# Interface swaps in a minibinder against corrinoid adenosyltransferase

The target was corrinoid adenosyltransferase from a Flavobacteriaceae bacterium.

Target sequence: MSKKVYTRKGDDGSTFLLDGQRVSKDHIRIEILGDLDELNSWLGFINSDGLGSLHTTFIIHLQKALFNMGASIACTNSQKADEFLKNWHALPEEMENEMDRLSESLNELQWFILPTGNTTISGIHVSRAICRRTERKIAQFAKEDNINPVIQVIINRLSDYLFVLARHIHFKMGVPETPWNSQ

Starting binder sequence: MNNDELKLYEERHPEVFKEMRKRLEELKEKGELTPESIQKVVFEVHKKSGVSQHEQQAVFDALLPLLA

The two are predicted to dock like this:
């Protein structure tokens, strides 16, 4: 429902695509916030009884980061938006350190794998997939809005962290990984 | 959708994507494009790339529908 007042280009950056359809910036923001909430809820789910106490603390740390990222994205004032993220600039490095530690017992993939194993492993992969979906929307949003760059770094690293975590849980629990071409 | 994943991948890793596309197109011309050959190409182009194994898994998954 547009009254073509004018302004086809260079105005407010209202050219966003969701599944091939044009959507407003406010719509894509709402979708991102919903994705972050869904992701945060799934992190809570996988944390409920399957990871052990050490992972529980780091998952809650990540959940706090997702909350602050959502607050930042929802905020239209750029200085206030950045304030939500002031304590989170080190998180990508923290995730990298965690991945290095979790990977100490893992071999390089010899084949690509199916996202399956047990309830906890599958929940981690659901979280990872939602994280990738969220990243794609954030990347589109960031092309036309000055969001803090750490947001894109965090969401990108988080999907990698979740993949490594799932593989570590396979190792820890003795659940074999399933190659895509297995019978 | 898989197209959106490949677009993001290309934006993030343009040189690896270019080499990957070249090799996959060569396989297609020879009639040798299969899930197995796609996997081999993905692993080969990424050996020294610094791209995470998760991103390699994600691009592999995004390429499979292209066989249809």
């Amino acid at each position: 429902m547009s009254k073509k007042v004018y302004t086809r280009k260079g105005d407010d950056g209202s050219t966003f695509l969701l599944d091939g359809q044009r959507v407003s910036k406010d719509h894509i923001r709402i979708e991102i916030l919903g994705d972050l909430d869904e992701l945060n809820s799934w992190l809570g789910f996988i944390n409920s009884d399957g990871l052990g106490s050490l992972h529980t603390t780091f998952i809650i740390h990540l959940q706090k980061a997702l909350f602050n990222m959502g607050a930042s994205i929802a905020c239209t004032n750029s200085q206030k938006a950045d304030e939500f993220l002031k304590n989170w600039h080190a998180l990508p490095e923290e995730m990298e350190n965690e991945m290095d530690r979790l990977s100490e017992s893992l071999n390089e993939l010899q084949w690509f794998i199916l996202p399956t194993g047990n309830t906890t492993i599958s929940g981690i992969h659901v979280s990872r997939a939602i994280c990738r979906r969220t990243e794609r929307k954030i990347a589109q949003f960031a092309k036309e809005d000055n969001i803090n760059p750490v947001i894109q770094v965090i969401i990108n690293r988080l999907s990698d962290y979740l993949f490594v975590l799932a593989r570590h849980i396979h190792f820890k629990m003795g659940v074999p990984e399933t190659p895509w071409n297995s019978q | 959708m898989n197209n959106d994943e490949l677009k993001l991948y290309e934006e993030r890793h343009p040189e690896v994507f270019k080499e990957m596309r070249k090799r996959l197109e060569e396989l297609k011309e020879k009639g040798e494009l299969t899930p197995e050959s796609i996997q081999k190409v993905v692993f080969e182009v990424h050996k020294k790339s610094g791209v995470s194994q998760h991103e390699q898994q994600a691009v592999f998954d995004a390429l499979l529908p292209l066989l249809a």

All structures and outcomes below were computed from models of the binding interface, and none was measured.

1. The first variant swapped binder D to E at position 4 and L to F at 8, both in helix 1, and Q to H at 39 in helix 3. It was predicted to bind worse than the starting design, which remained the baseline. E4 only grazed the target, while F8 added contact with target A139. H39 still lay against target W111, F112 and W180 but lost the hydrogen bond to W180, a possible cause.

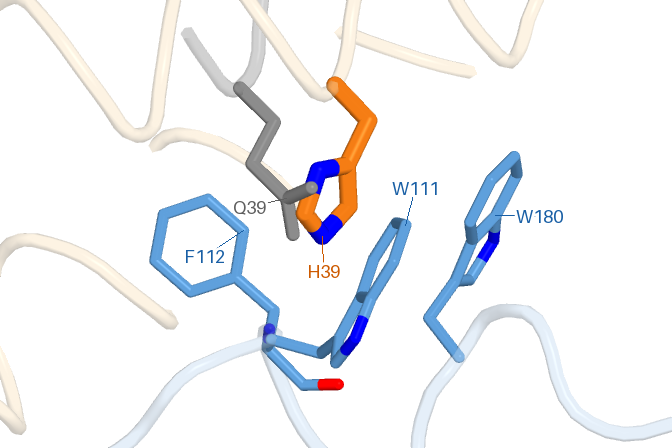
Q to H at binder position 39 with target W111, F112 and W180, showing the old side chain in gray, the new in orange and target residues in blue. Each close-up shows one of several predicted models, with close polar atoms joined by dashes; the description keeps to bonds found in a majority of the models.

2. Swapping H to N at position 54, in helix 4, improved predicted binding and gave a new baseline. N54 kept the histidine's hydrogen bonds to target R128, D160 and the S159 backbone, and added one to the S159 side chain. A compact amide, able to both donate and accept hydrogen bonds, apparently suited this polar site better than a ring.

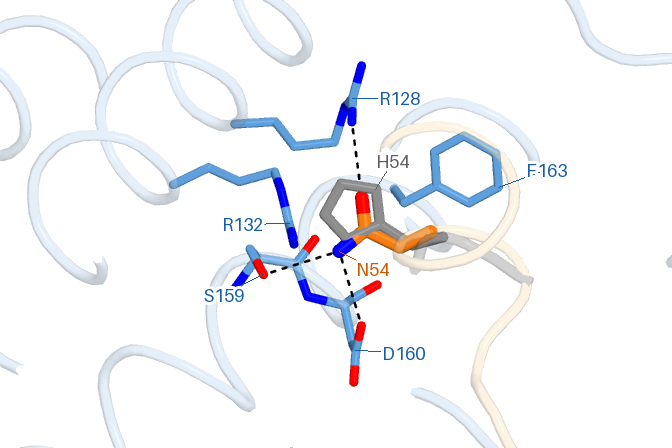
H to N at binder position 54, with target R128, R132, S159, D160 and F163.

3. With A to K at position 58 in helix 4, the binder was predicted to bind far worse. K58 still touched target R132 and gained a salt bridge to target E135, but binder L8 lost contact with E135. A long, positive side chain beside an arginine may have cost more than the bridge returned.

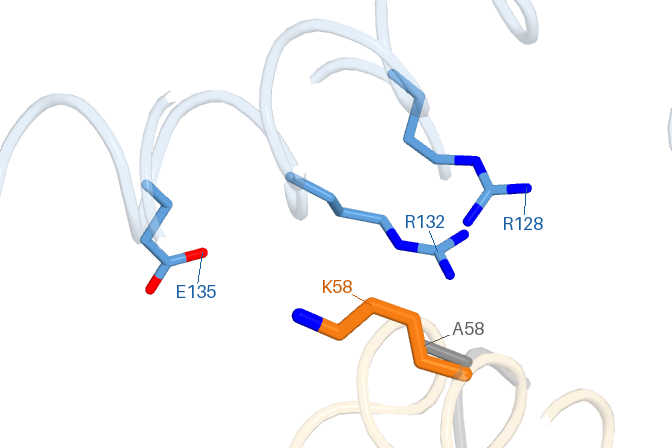
A to K at binder position 58, with target R128, R132 and E135.

4. Swaps of L to P at position 8 and R to Y at 12 in helix 1, with A to E at 58, were predicted to bind far worse. No reliable pose emerged, so contacts could not explain the result. Proline may have disrupted the helix, and tyrosine could not reproduce the salt bridge from binder R12 to target E135.

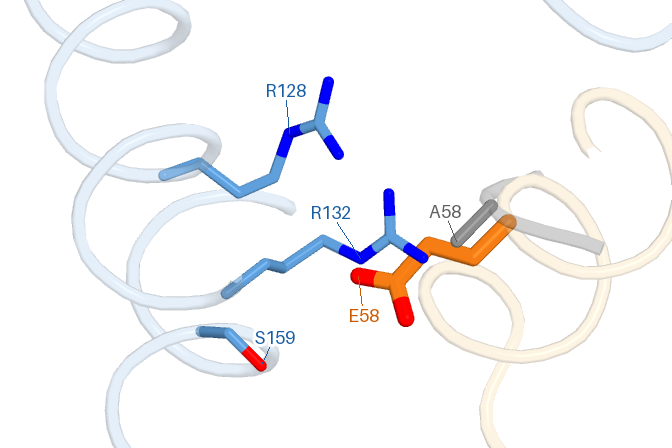
A to E at binder position 58, with target R128, R132 and S159.

5. This variant combined E to R at position 36 and Q to R at 39 in helix 3 with F to L at 60 in helix 4. Predicted binding was far worse. L60 still touched target F112 and W180, but the arginines reached toward target S182 and Q183. Position 39 lost its hydrogen bonds to W180 and the F112 backbone, probably loosening the hold on these loops.

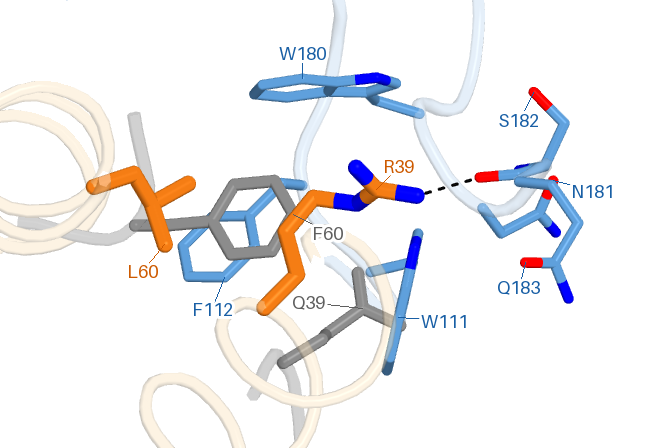
Q to R at binder position 39 and F to L at 60, with target W111, F112 and W180 to Q183.

6. Predicted binding fell sharply with L to Y at position 8, Q to M at 57 and F to Y at 60. Y8 gained a hydrogen bond to target E135, but binder R12 lost its salt bridge there. In helix 4, M57 could not keep glutamine's hydrogen bond to the target I113 backbone, and Y60 lost target W180. Any of these losses could have contributed.

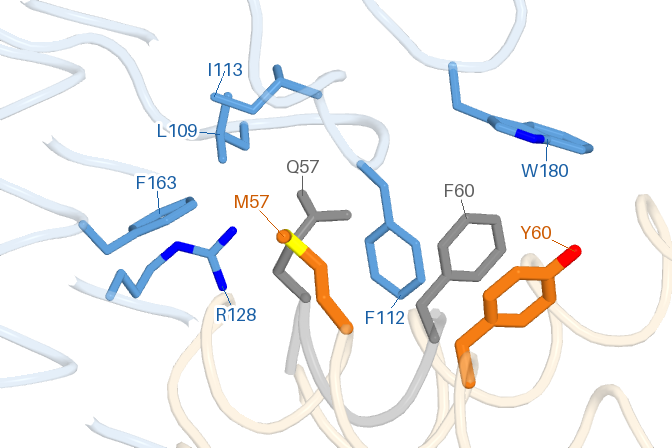
Q to M at binder position 57 and F to Y at 60, with target F112, I113, F163 and W180.

7. E to L at position 5 in helix 1, with P to W at 35 and F to E at 43 in helix 3, was predicted to bind worse. L5 gave up salt bridges to target R132 and R136. W35 added target N181, but E43 touched only F112 where phenylalanine had spanned target L109 to F112. Binder Q39 also lost its hydrogen bonds to the target.

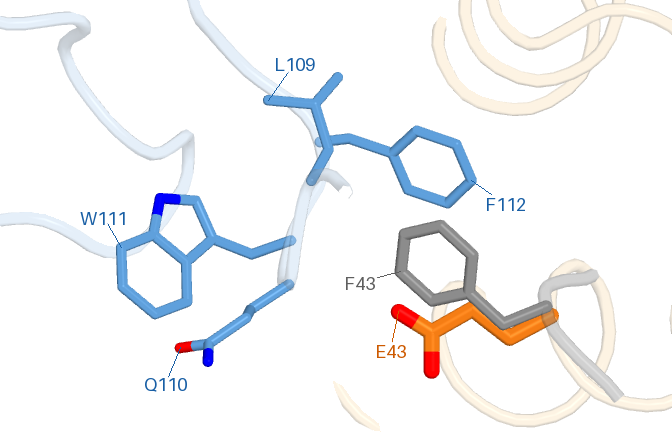
F to E at binder position 43, with target L109, Q110, W111 and F112.

8. Swapping L to F at position 8, F to K at 43 and E to D at 55 left predicted binding about the same, and the baseline stood. K43 kept target F112 and hydrogen-bonded to the L109 backbone, while F8 reached target A139. In helix 4, D55 bridged to target R132 but sat near the like-charged D160. Gains and losses may have cancelled.

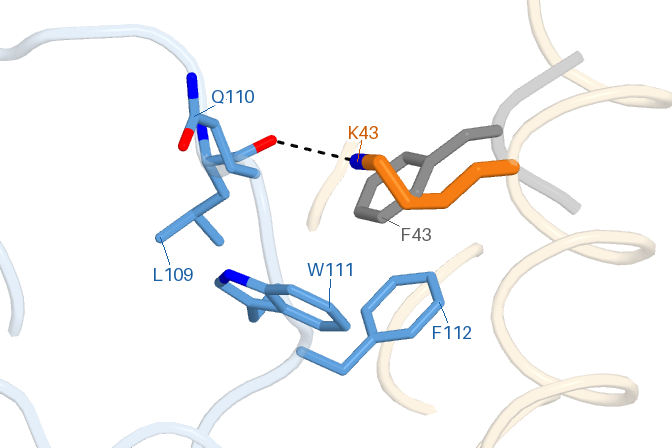
F to K at binder position 43, with target L109, Q110, W111 and F112.

9. A variant with L to F at position 8, F to L at 43 and Q to E at 53 was predicted to bind better and became the baseline. In helix 4, E53 turned a hydrogen bond with target R167 into a salt bridge, and binder K47 paired with target E108. F8 added target A139, while L43 touched only F112. Charge pairing plausibly helped, though no swap was isolated.

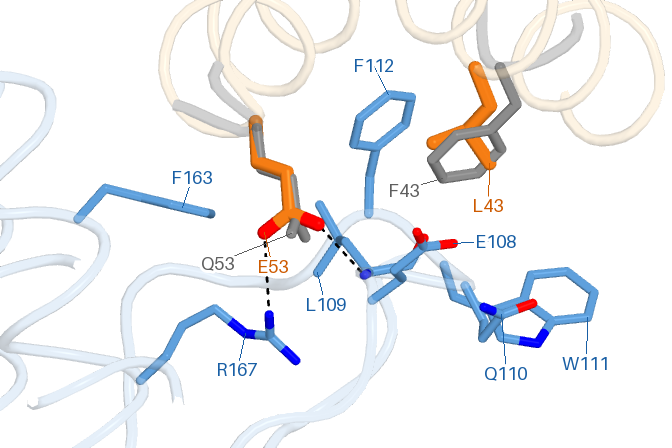
Q to E at binder position 53 and F to L at 43, with target E108 to F112, F163 and R167.

10. E to I at position 53 alone weakened predicted binding. I53 still rested against target L109 and F163 but lost the R167 salt bridge and the L109 backbone hydrogen bond. Binder K47 also lost its bridge to target E108. Nonpolar contact alone seemed insufficient here.

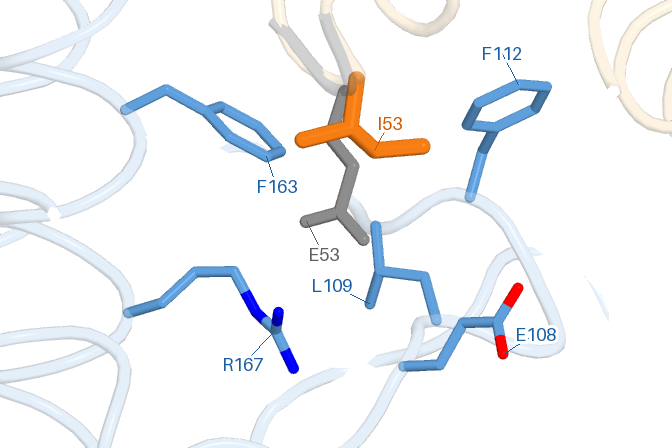
E to I at binder position 53, with target E108, L109, F163 and R167.

11. The swaps P to I at position 35, K to N at 47 and Q to W at 57 were together predicted to bind far worse. I35 kept target W180, but N47, also in helix 3, lost target E108. W57 reached target P115 and R128 while giving up F163 and the I113 backbone bond, suggesting that bulk could not replace the amide.

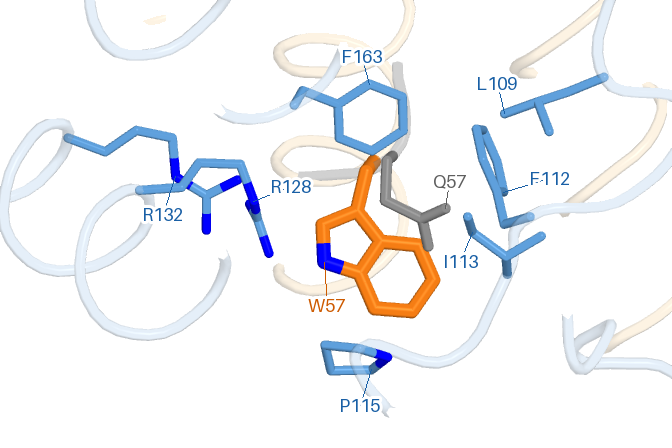
Q to W at binder position 57, with target F112, I113, P115, R128 and F163.

12. Worse binding was predicted for F to Q at position 8, E to W at 53 and L to W at 64. W53 spread across more of the target, including S103, L106 and V164, but lost the R167 salt bridge. Q8 only brushed the target, and W64 in helix 4 merely kept target W180. The broader contact apparently did not offset these losses.

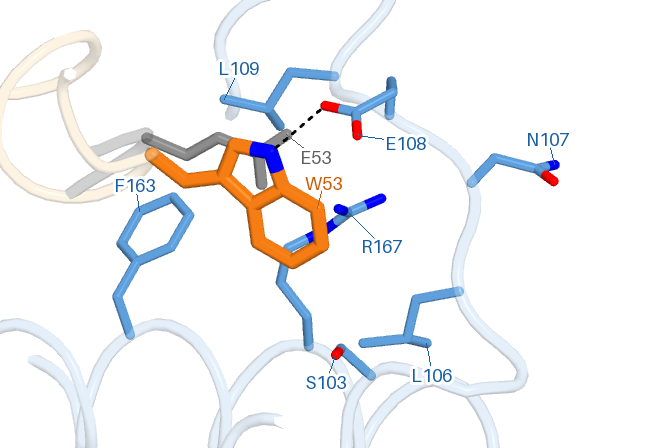
E to W at binder position 53, with target S103, L106, E108, L109, F163 and R167.

13. With V to T at position 42 in helix 3, Q to E at 57 and L to V at 64, predicted binding was far worse. T42 kept target F112, while V64 lost W180. E57 gained salt bridges to target R128 and R132 but lost F163 and the I113 backbone bond, perhaps because a carboxylate lacks the amide's hydrogen-bond donor.

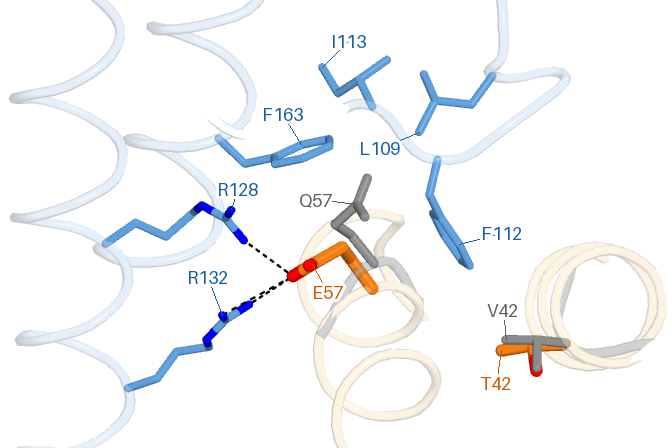
Q to E at binder position 57 and V to T at 42, with target F112, I113, R128, R132 and F163.

14. R to K at position 12 made no clear difference to predicted binding and was not adopted. K12 preserved the salt bridge to target E135 and added a hydrogen bond to N156. Either positive side chain appeared adequate.

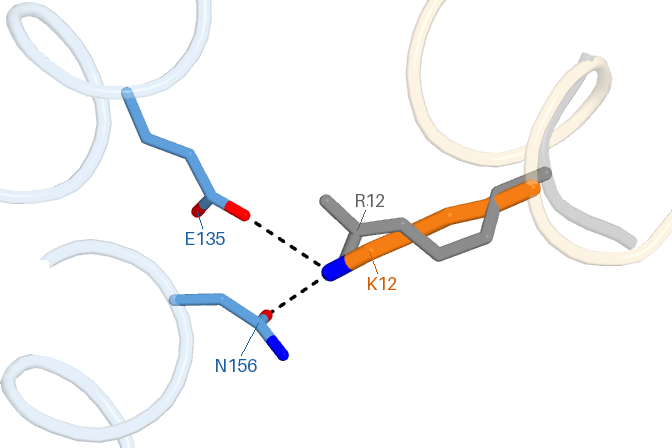
R to K at binder position 12, with target E135 and N156.

15. A variant carrying E to M at position 5, R to N at 12 and Q to V at 39 was predicted to bind far worse. Helix 1 lost its salt bridges to target R132, R136 and E135. V39 still touched target W111 and F112, but its side chain could not hydrogen-bond. Each swap removed polar pairing, so the cause could not be narrowed.

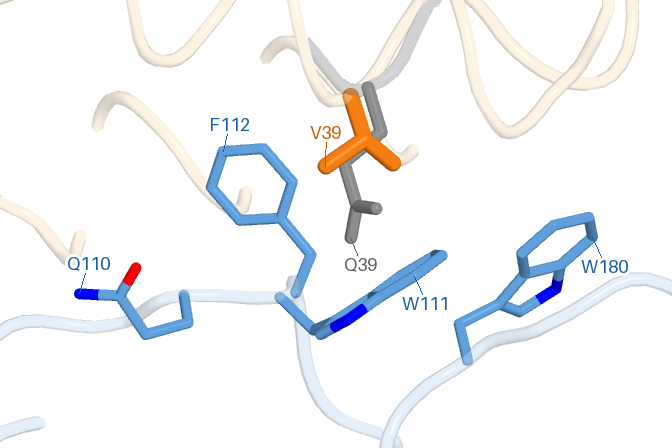
Q to V at binder position 39, with target Q110, W111, F112 and W180.

16. Swapping E to I at position 5, P to T at 35 and Q to L at 57 greatly weakened predicted binding. I5 touched target R136 without pairing with its charge, and T35 only skimmed target W180. L57 retained just target F112, consistent with a need for glutamine's reach and backbone hydrogen bond.

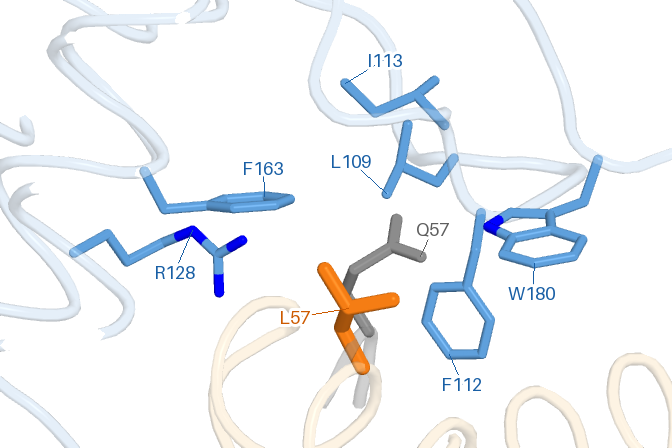
Q to L at binder position 57, with target F112, I113 and F163.

17. R to K at position 12, N to Q at 54 and A to P at 58 were predicted to bind far worse. The longer Q54 hydrogen-bonded to target R132 instead of R128. P58 still touched R132 but may have distorted helix 4. K12, which again paired with target E135, had been neutral alone, pointing to the other swaps.

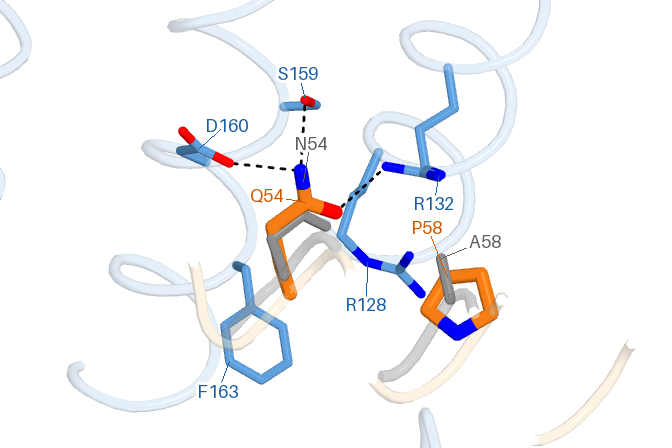
N to Q at binder position 54 and A to P at 58, with target R128, R132, S159, D160 and F163.

18. The combination of R to K at position 12, E to A at 29 and Q to N at 39 was predicted to bind better and became the baseline. N39 kept hydrogen bonds to target W180 and the F112 backbone and added one to the Q110 backbone. K12 had been neutral alone, and position 29 in helix 2 made no lasting target contact. The shorter amide was thus the likeliest contributor, though it was not isolated.

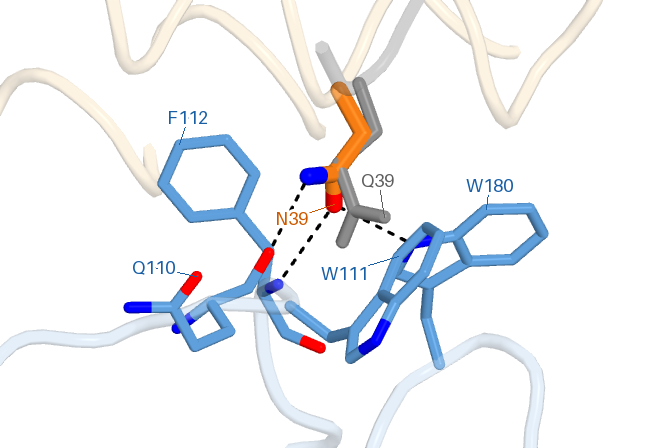
Q to N at binder position 39, with target Q110, W111, F112 and W180.

Variant 18 was the best overall and was predicted to bind far better than the start. It carried the swaps from variants 2, 9 and 18.

Final binder sequence: MNNDELKFYEEKHPEVFKEMRKRLEELKAKGELTPESINKVVLEVHKKSGVSENEQQAVFDALLPLLA

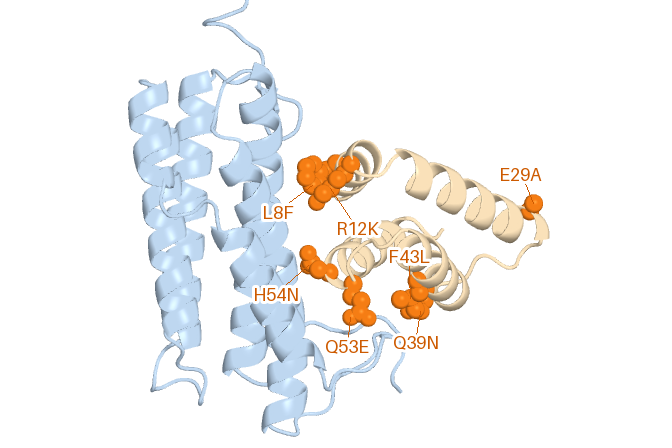
The final complex, with the target in pale blue, the binder in pale orange and side chains that differ from the start as orange spheres.

The predictions favored well-placed amides on the binder: N54 against target R128, S159 and D160, N39 along the target Q110 to F112 loop, and Q57 at the target I113 backbone. They also favored charge pairs from binder E53 to target R167, E5 to R132 and R136, K or R at 12 to E135, and K47 to E108. Binder V42, L43 and F60 covered target F112, and F8 lay against target E135 and R136.

The predictions disfavored replacing Q57, removing those charge pairs, putting proline within helices and enlarging A58. Evidence was most direct at positions 53, 54 and 58, where lone swaps changed the outcome, and elsewhere rested mainly on combinations. Extra bulk or a new salt bridge was generally not favored when it displaced established polar contacts.